# Designing an antibody Fv against a cyanovirin-N domain

The target is a cyanovirin-N domain-containing protein from Mycosphaerellales fungi; the sequence shown may be only one domain of it. The site lies mostly on beta strands and their adjoining loops, mixing charged, polar and hydrophobic side chains.

Target sequence: MAGNFHGSSRNVYLDGRSTLVAECADVNGHHHRTAIDLNDCLTNTNGSLHWARGGNFAASARHIQLFDNGNGLEAELGDGRGGWKHNRINLNERISNDNGRLVML

Starting Fv: VH: EVQLQQSGAELVRPGASVKLSCTTSGFSFTLEFVHWVKQRPEQGLEWIGRLIVVSKNTKYDPKFQGKATITVDTSSNTAYLHLSSLTSEDTAVYYCDGEFIGDPLDYWGPGTSVTVSS VL: DIVMTQSPSSLTVTTGEKVTMTCKSSQSITDSKDGVNYLTWYQQKPGQSPKLLIYWASTRASGVPDRFTGSGSGTDFTLSISGVQAEDLAVYYCQNTYGREFTFGAGTKLELK

Structure prediction before any mutation:
Amino acid sequence: MAGNFHGSSRNVYLDGRSTLVAECADVNGHHHRTAIDLNDCLTNTNGSLHWARGGNFAASARHIQLFDNGNGLEAELGDGRGGWKHNRINLNERISNDNGRLVML
Amino acid sequence: EVQLQQSGAELVRPGASVKLSCTTSGFSFTLEFVHWVKQRPEQGLEWIGRLIVVSKNTKYDPKFQGKATITVDTSSNTAYLHLSSLTSEDTAVYYCDGEFIGDPLDYWGPGTSVTVSS
Amino acid sequence: DIVMTQSPSSLTVTTGEKVTMTCKSSQSITDSKDGVNYLTWYQQKPGQSPKLLIYWASTRASGVPDRFTGSGSGTDFTLSISGVQAEDLAVYYCQNTYGREFTFGAGTKLELK
């Protein structure tokens, strides 16, 4: 499954800990400033990052940042035992541009 | 058509606080970002800051840090600007500027005049 | 921060004349991927809120007369009004919309003789 939002988006950044902001092209080529809260998209399962609606991953994460020009998200995730595991995820796996709007597939 | 409405003029004393509102009468559109802009008499436009509605995250120009607070009530599609510890330097017209889901353009409110008098 | 410098600070002209005003950014506000210029022009008539005039440097907003033309790229942008009308009396502001903080120029005031 591939959302591929980044291919039609610009000025991709993370606002605060979990808000993905981008300017996404609509079907007519006009760019829309749009945002999606990755807390509504990702979860921490015992120190591992997974796609899940309403997962609220940031509540147990630290050092959250984008990488690869905003194609990816990385963070350290609490494992529930006092440890932290480094995680990376490709946001293009499930984040899509729906006619100028960021959505999760 | 999207139209923004702003609260009425305010005459306040130095040291007081004021809360300004900005709402939409357009029910086809939902606010995605809201900006607030200050304009002192016969002077230019100053960006105060903005709020991202989905997360309620804010960002402010450094000179408004501690002066201005932007909030939103998503149930009424209404944004607010709170200004604290008012001085004569806060006498200005305050505009809201809304960005809406599905629209690449932004829309300005008519402005709210705040007069701080001793 | 990106600083926006407008010139001149004011212009005095008669109706029917062409006017040109400039806006310069302290760094490029052209996106290298698609060439889009993140420069917006506003018109503010006396006693009114600012009105969107031109976005993306050269695209007229709905209802804006053809006499308004925006141009430029990189750091240098121009607003031209061909055949100035009495209702064009206003202050014109440019705004950077590239990046996270949006900055305004100081404005160019258009006055009629």
């Amino acid at each position: 499954m591939a959302g591929n939002f980044h291919g039609s988006s610009r000025n991709v950044y993370l606002d605060g800990r979990s808000t993905l902001v981008a300017e996404c092209a609509d079907v007519n080529g006009h760019h829309h400033r749009t945002a999606i809260d990755l807390n509504d998209c990702l979860t921490n399962t015992n120190g591992s990052l997974h796609w899940a609606r309403g997962g609220n991953f940031a509540a147990s994460a630290r050092h959250i940042q984008l990488f690869d020009n905003g194609n990816g998200l990385e963070a350290e995730l609490g494992d529930g035992r006092g440890g932290w595991k480094h995680n990376r995820i490709n946001l293009n796996e499930r984040i899509s541009n729906d006619n100028g709007r960021l959505v999760m597939l | 058509e999207v139209q923004l409405q702003q609260s009425g003029a305010e005459l306040v004393r130095p040291g007081a606080s004021v809360k300004l509102s900005c709402t939409t009468s357009g029910f086809s559109f939902t606010l995605e970002f809201v900006h607030w802009v200050k304009q002192r008499p016969e002077q230019g436009l100053e960006w105060i800051g903005r709020l991202i509605v989905v997360s309620k995250n804010t960002k402010y120009d450094p000179k408004f840090q501690g002066k201005a607070t932007i909030t939103v009530d998503t149930s009424s599609n209404t944004a607010y600007l709170h200004l604290s510890s008012l001085t004569s330097e806060d006498t200005a017209v305050y505009y809201c500027d809304g960005e809406f889901i599905g629209d690449p353009l932004d829309y300005w409110g008519p402005g709210t005049s705040v007069t701080v008098s001793s | 921060d990106i600083v926006m410098t407008q010139s001149p600070s004011s212009l005095t002209v008669t109706t029917g004349e062409k006017v040109t005003m400039t806006c310069k950014s302290s760094q490029s506000i052209t996106d290298s991927k698609d060439g889009v210029n993140y420069l917006t022009w506003y018109q503010q008539k006396p006693g009114q809120s600012p009105k969107l005039l031109i976005y993306w440097a050269s695209t007229r907003a709905s209802g804006v007369p053809d006499r308004f033309t925006g141009s430029g790229s990189g750091t240098d942008f121009t607003l031209s009004i061909s055949g100035v009308q009495a209702e064009d009396l206003a202050v014109y502001y440019c705004q950077n919309t590239y990046g996270r903080e949006f900055t305004f120029g100081a404005g160019t005031k258009l006055e009629l003789k």

Binder residues are labelled heavy or light, and unlabelled residues belong to the target. Numbering runs sequentially along each chain, without an antibody numbering scheme. Every structure and change in binding described here is computed, and none is confirmed by measurement.

Each variant is built on, and compared with, the running best, initially the starting Fv.

## 1. Heavy F33E

The predicted binding call for heavy F33E is a large loss. The CDR-H1 phenylalanine packs against target V21, R33 and T34, whereas the variant has no reliable pose. Glutamate could in principle pair with R33, but probably cannot replace the ring's nonpolar surface. The mutation is dropped.

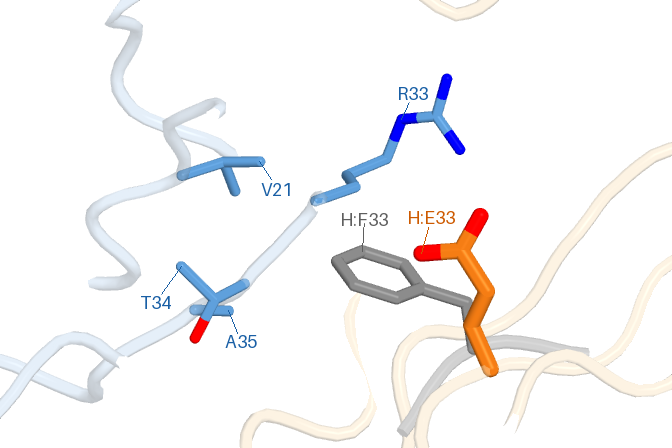
Heavy F33E on the earlier pose near V21, R33 and T34, with the old side chain gray, the new orange and target residues blue. Throughout, dashed lines are the polar contacts of just the one model drawn; only those that persist from model to model count as bonds in the text.

## 2. Heavy V54F, light F102D

Our model estimates that heavy V54F with light F102D diminishes binding. Beforehand, the CDR-H2 valine rests on A35 and the CDR-L3 phenylalanine on R33; afterwards, the complex cannot be modelled with confidence. Crowding at A35 or lost aromatic packing could be responsible. Neither mutation is kept.

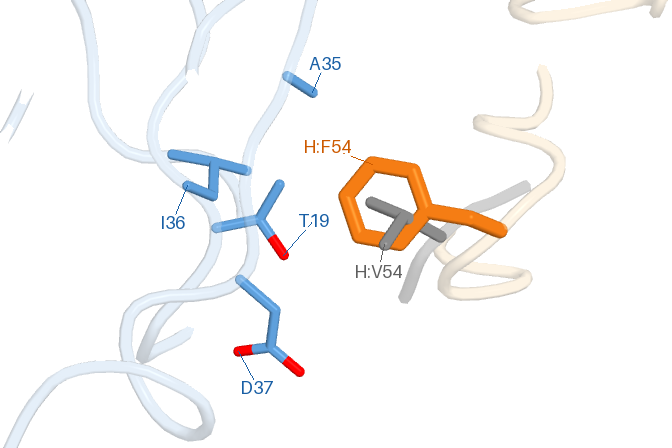
Heavy V54F near target T19, A35, I36 and D37.

## 3. Heavy V54L, heavy E99Y, light D31W

When you introduce heavy V54L, heavy E99Y and light D31W, predicted affinity falls sharply. Tyrosine removes the charge behind a CDR-H3 salt bridge to R33, leucine adds bulk beside A35, and tryptophan replaces an aspartate that grazes R10 and N11. No dependable pose remains to separate these effects, and all three are discarded.

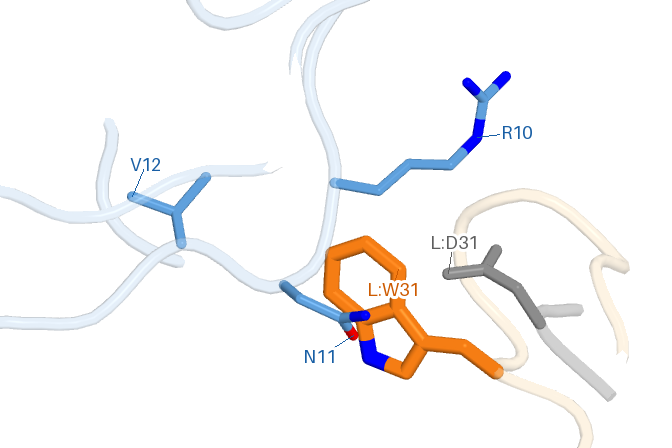
Light D31W on the earlier pose, near target R10, N11 and V12.

## 4. Light T97D

With light T97D, the binder's modelled hold tightens. The CDR-L3 threonine only brushes E23 and R33, while aspartate forms a salt bridge with R33. That arginine, already paired with heavy E99, apparently welcomes a second carboxylate. CDR-L1 also gains contacts with H6 and N11. This becomes the running best.

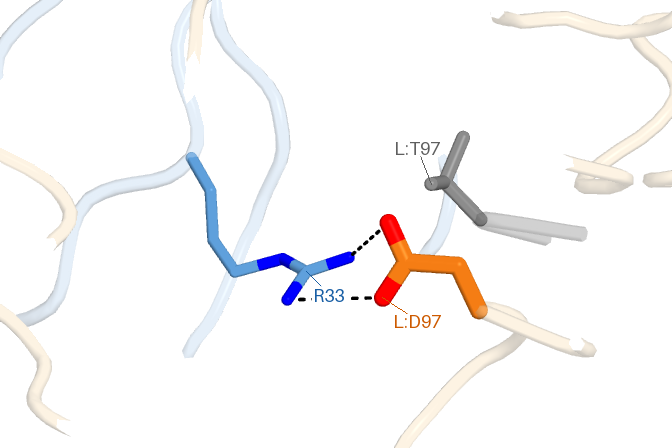
Light T97D beside target R33.

## 5. Heavy L105Y, light G35Q, light G99E

The expectation is that heavy L105Y, light G35Q and light G99E together strengthen binding. Light E99 keeps the glycine's backbone hydrogen bonds to N11 and Y13 and adds packing on Y13, a plausible benefit. Heavy Y105 merely skims H30, and light Q35 makes no lasting contact. Light W56 also gains a hydrogen bond to E23. All three carry forward, their shares unresolved.

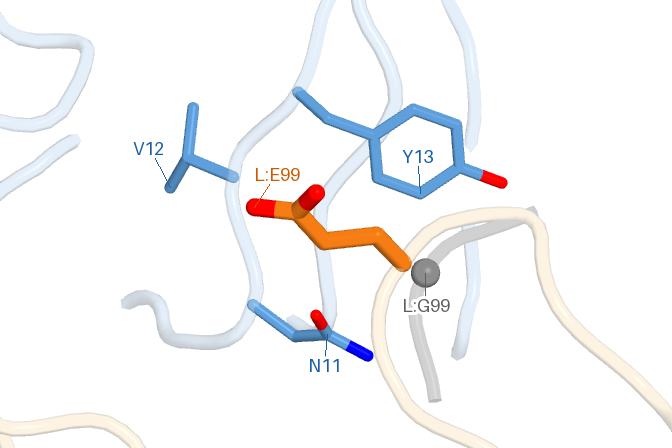
Light G99E beside target N11, V12 and Y13.

## 6. Heavy F33Y, heavy E99D

For heavy F33Y with heavy E99D, the computed call is a large loss. Both original residues contact R33, and the variant finds no convincing pose. Although the mutations look conservative, an added hydroxyl may fit poorly near V21, or a shorter acid may strain the salt bridge. Both are rejected.

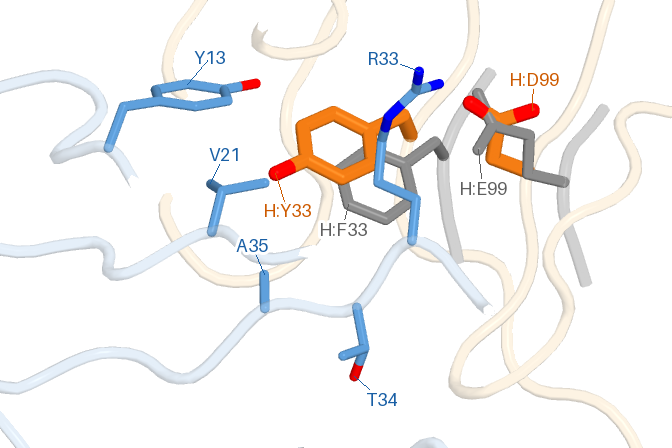
Heavy F33Y and E99D on the earlier pose, near target Y13, V21, R33, T34 and A35.

## 7. Heavy V54K

Our model estimates that heavy V54K greatly diminishes binding. Valine's snug contact with A35 gives way to an uncertain pose. Since the phenylalanine and leucine variants also fare badly, albeit with other mutations, limited room is a plausible common cause. Valine stays.

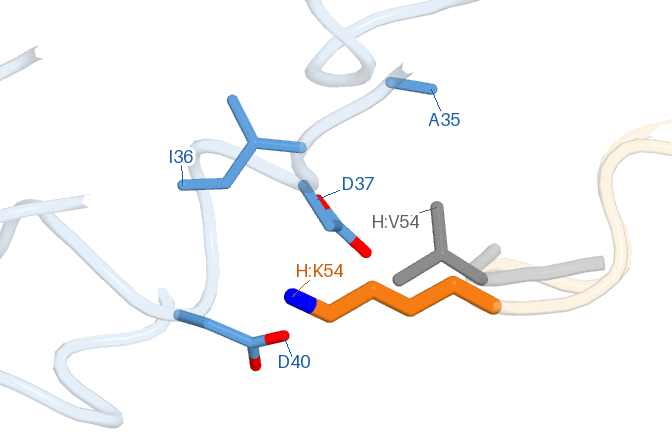
Heavy V54K on the earlier pose, near target A35, I36, D37 and D40.

## 8. Light K33S, light R100T

When you put light K33S and light R100T into the binder, predicted affinity rises. Serine still packs on N69 and threonine on Y13, while light D34 loses its packing on R10. The contacts do not explain the gain, though shedding two positive charges may suit a site containing several arginines. Both join the running best.

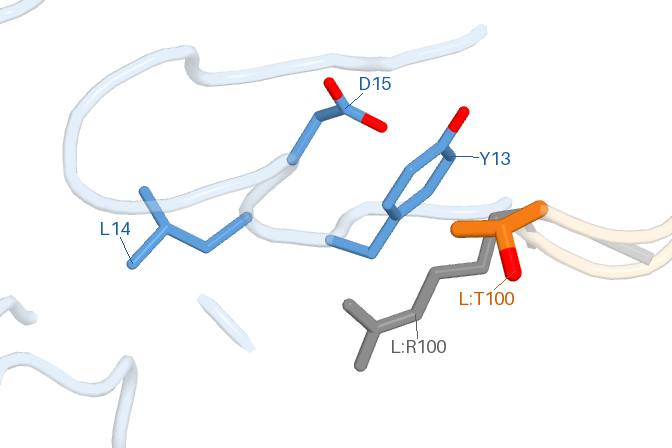
Light R100T near target Y13, L14 and D15.

## 9. Heavy D103Y, heavy P104V, light I29V

With heavy D103Y, heavy P104V and light I29V, the modelled hold loosens considerably. In CDR-H3, valine retains proline's packing on H30 and H32, and tyrosine gains a backbone hydrogen bond to H32. Light position 29 stays off the target. Light S33 loses N69 and light Y38 a hydrogen bond to N11, but the cause remains unclear. None is retained.

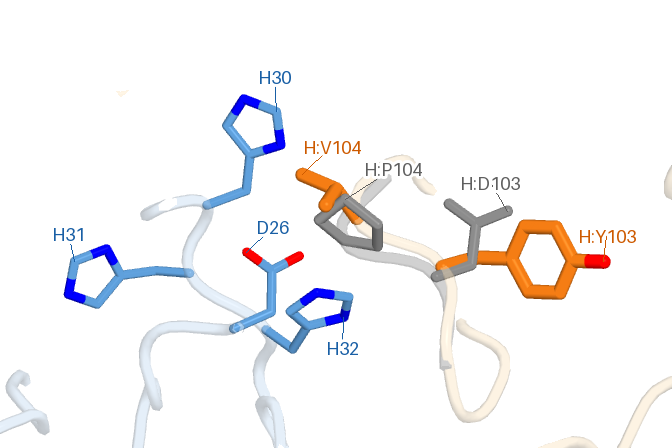
Heavy P104V and D103Y near target D26, H30, H31 and H32.

## 10. Heavy P104V

Heavy P104V alone is expected to weaken binding greatly. Valine now only grazes H31 and H32, and the same light-chain contacts disappear. Because variant 9 suffers even with its histidine packing intact, proline's role is probably to constrain the CDR-H3 backbone. Proline stays.

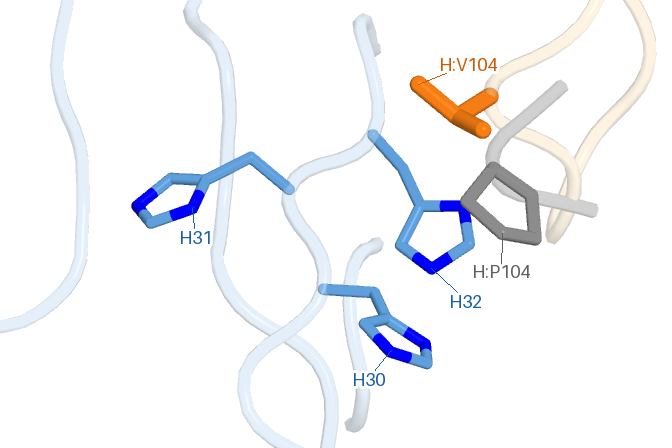
Heavy P104V near target H30, H31 and H32.

## 11. Heavy R50Q, heavy I52G

The predicted call for heavy R50Q with heavy I52G is a large loss. In CDR-H2, arginine forms a salt bridge with D15, and isoleucine packs against D15 and T19. The mutations strip away both charge pairing and nonpolar cover, which may explain why no trustworthy pose emerges. Both are dropped.

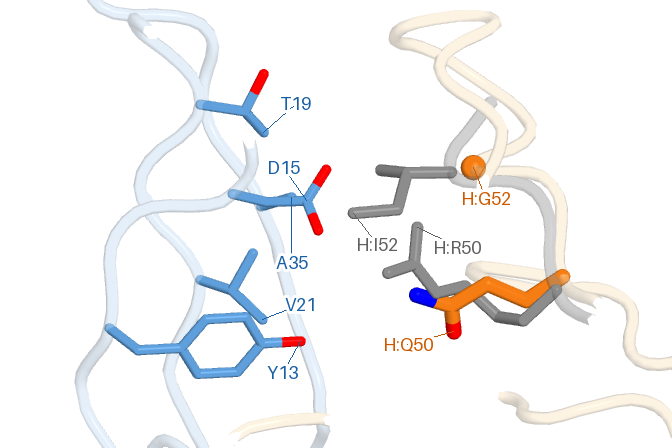
Heavy I52G and R50Q on the earlier pose, near target Y13, D15, T19, V21 and A35.

## 12. Heavy V54I, light D97Y, light T100P

Our model estimates that heavy V54I, light D97Y and light T100P severely diminish binding. Tyrosine forfeits the R33 salt bridge gained in variant 4, isoleucine enlarges the side chain against A35, and proline may distort the loop at Y13. The pose is too uncertain to assign blame, and the set is discarded.

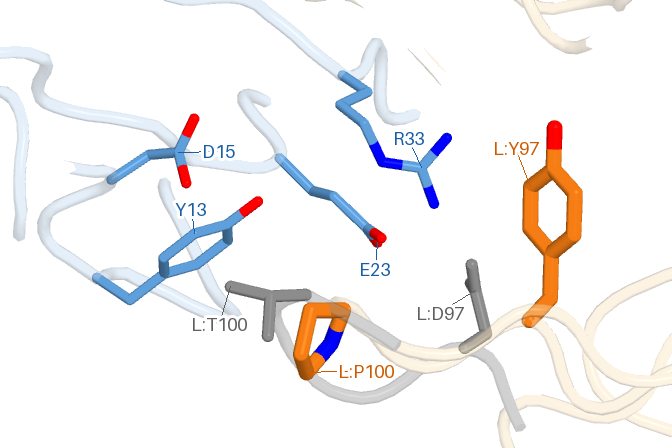
Light D97Y and T100P near target Y13, D15, E23 and R33.

## 13. Heavy E32Q, light D31R, light Y38N

When you combine heavy E32Q, light D31R and light Y38N, computed affinity rises. Glutamine preserves glutamate's hydrogen bonds to T34 and the A35 backbone. In CDR-L1, light R31 newly packs on and hydrogen-bonds to N11, while light N38 replaces tyrosine's packing and backbone bond there with its own hydrogen bond. Light D34 also engages the N11 backbone. This polar network may outweigh heavy P104's lost histidine contacts. All three enter the running best.

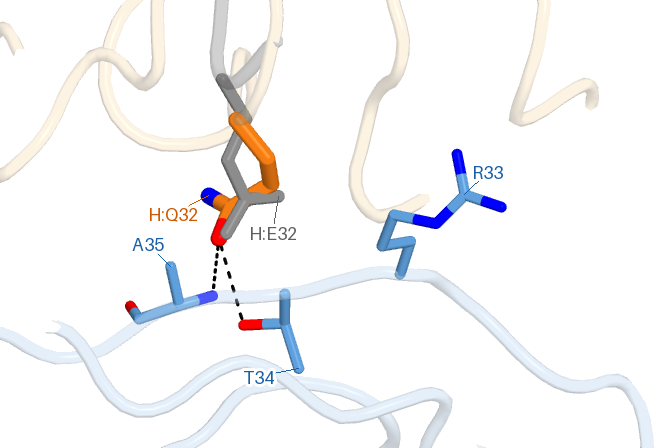
Heavy E32Q beside target R33, T34 and A35.

## 14. Heavy E99D, heavy G102H

With heavy E99D and heavy G102H, the predicted hold is essentially unchanged. Aspartate keeps the R33 salt bridge, casting suspicion on heavy F33Y in variant 6. Where glycine only brushes H32, histidine hydrogen-bonds to E23 and the H31 backbone. Heavy I101 loses its packing on H32 and R101, perhaps offsetting those additions. The running best stands.

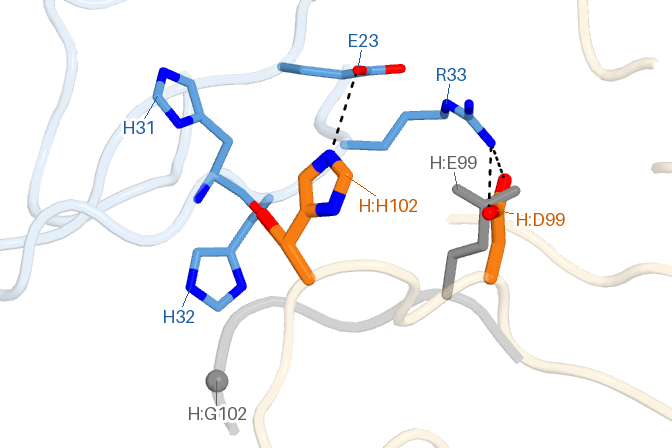
Heavy G102H and E99D near target E23, H31, H32 and R33, with the old binder laid onto the new pose.

## 15. Heavy G102V, heavy Y105A, light V36A

Heavy G102V, heavy Y105A and light V36A are expected to leave binding about the same. Heavy V102 hardly reaches H32, like the glycine, and heavy A105 packs there as tyrosine does. Light A36 largely gives up valine's packing on R10 and N11. These positions appear tolerant, but the mutations are not adopted.

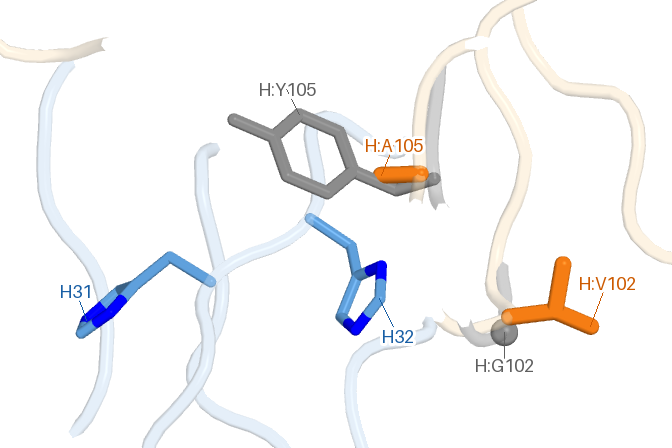
Heavy Y105A and G102V near target H31 and H32.

## 16. Light R31N

The computed call for light R31N is no appreciable change. Asparagine keeps the hydrogen bond to N11 without arginine's packing, suggesting that neither length nor positive charge is essential here. Arginine remains in the running best.

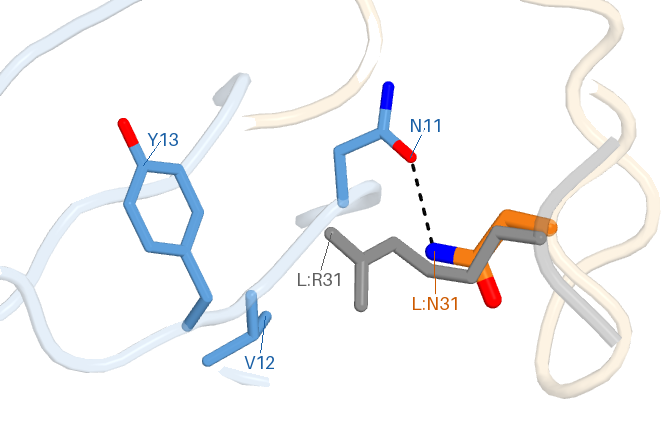
Light R31N near target N11, V12 and Y13.

## 17. Heavy Q32E, heavy Y105G, light Y55D

Our model estimates that heavy Q32E, heavy Y105G and light Y55D leave binding much as it is. Glutamate reproduces glutamine's contacts with T34 and A35. Heavy G105 loses the H32 contact, but heavy P104 regains H30 and H32, possibly compensating. Light Y55, in the framework, has only a glancing H31 contact to lose. None carries forward.

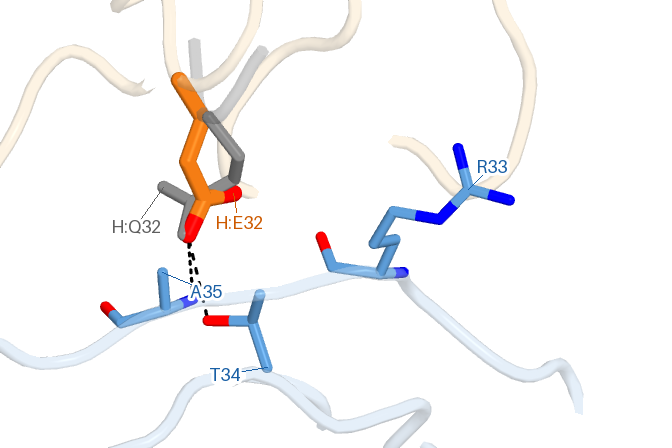
Heavy Q32E beside target R33, T34 and A35.

## What the target wants from a binder

The best design overall is variant 13, with a confidently modelled interface and predicted binding far better than the start. It carries heavy E32Q and L105Y, and light D31R, K33S, G35Q, Y38N, T97D, G99E and R100T.

Final Fv: VH: EVQLQQSGAELVRPGASVKLSCTTSGFSFTLQFVHWVKQRPEQGLEWIGRLIVVSKNTKYDPKFQGKATITVDTSSNTAYLHLSSLTSEDTAVYYCDGEFIGDPYDYWGPGTSVTVSS VL: DIVMTQSPSSLTVTTGEKVTMTCKSSQSITRSSDQVNNLTWYQQKPGQSPKLLIYWASTRASGVPDRFTGSGSGTDFTLSISGVQAEDLAVYYCQNDYETEFTFGAGTKLELK

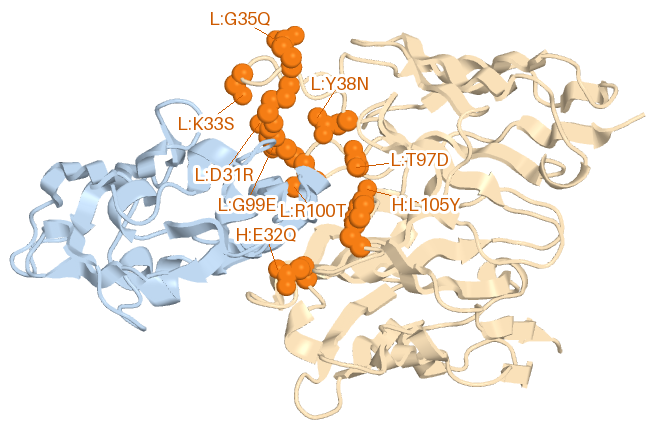
The final complex, with the target pale blue, the binder pale orange and side chains that differ from the start as orange spheres.

The predictions favor surrounding target R33 with acids at heavy 99 and light 97, and with phenylalanine at heavy 33, which also covers V21 and T34. They favor keeping heavy R50 and I52 against D15, compact heavy V54 against A35, and proline at heavy 104. The modelled interface also uses hydrogen-bonding side chains at light 31 and 38 for N11, heavy 32 for T34, and heavy 55 and 57 for T19, with light E99 packing on Y13. Small polar residues at light 33 and 100 are favored as a pair, while heavy 102 and 105 appear permissive.

The predictions argue against enlarging heavy 54, replacing heavy F33 or P104, and removing the charged partners of R33 or D15, although the salt-bridge losses occur only alongside other mutations.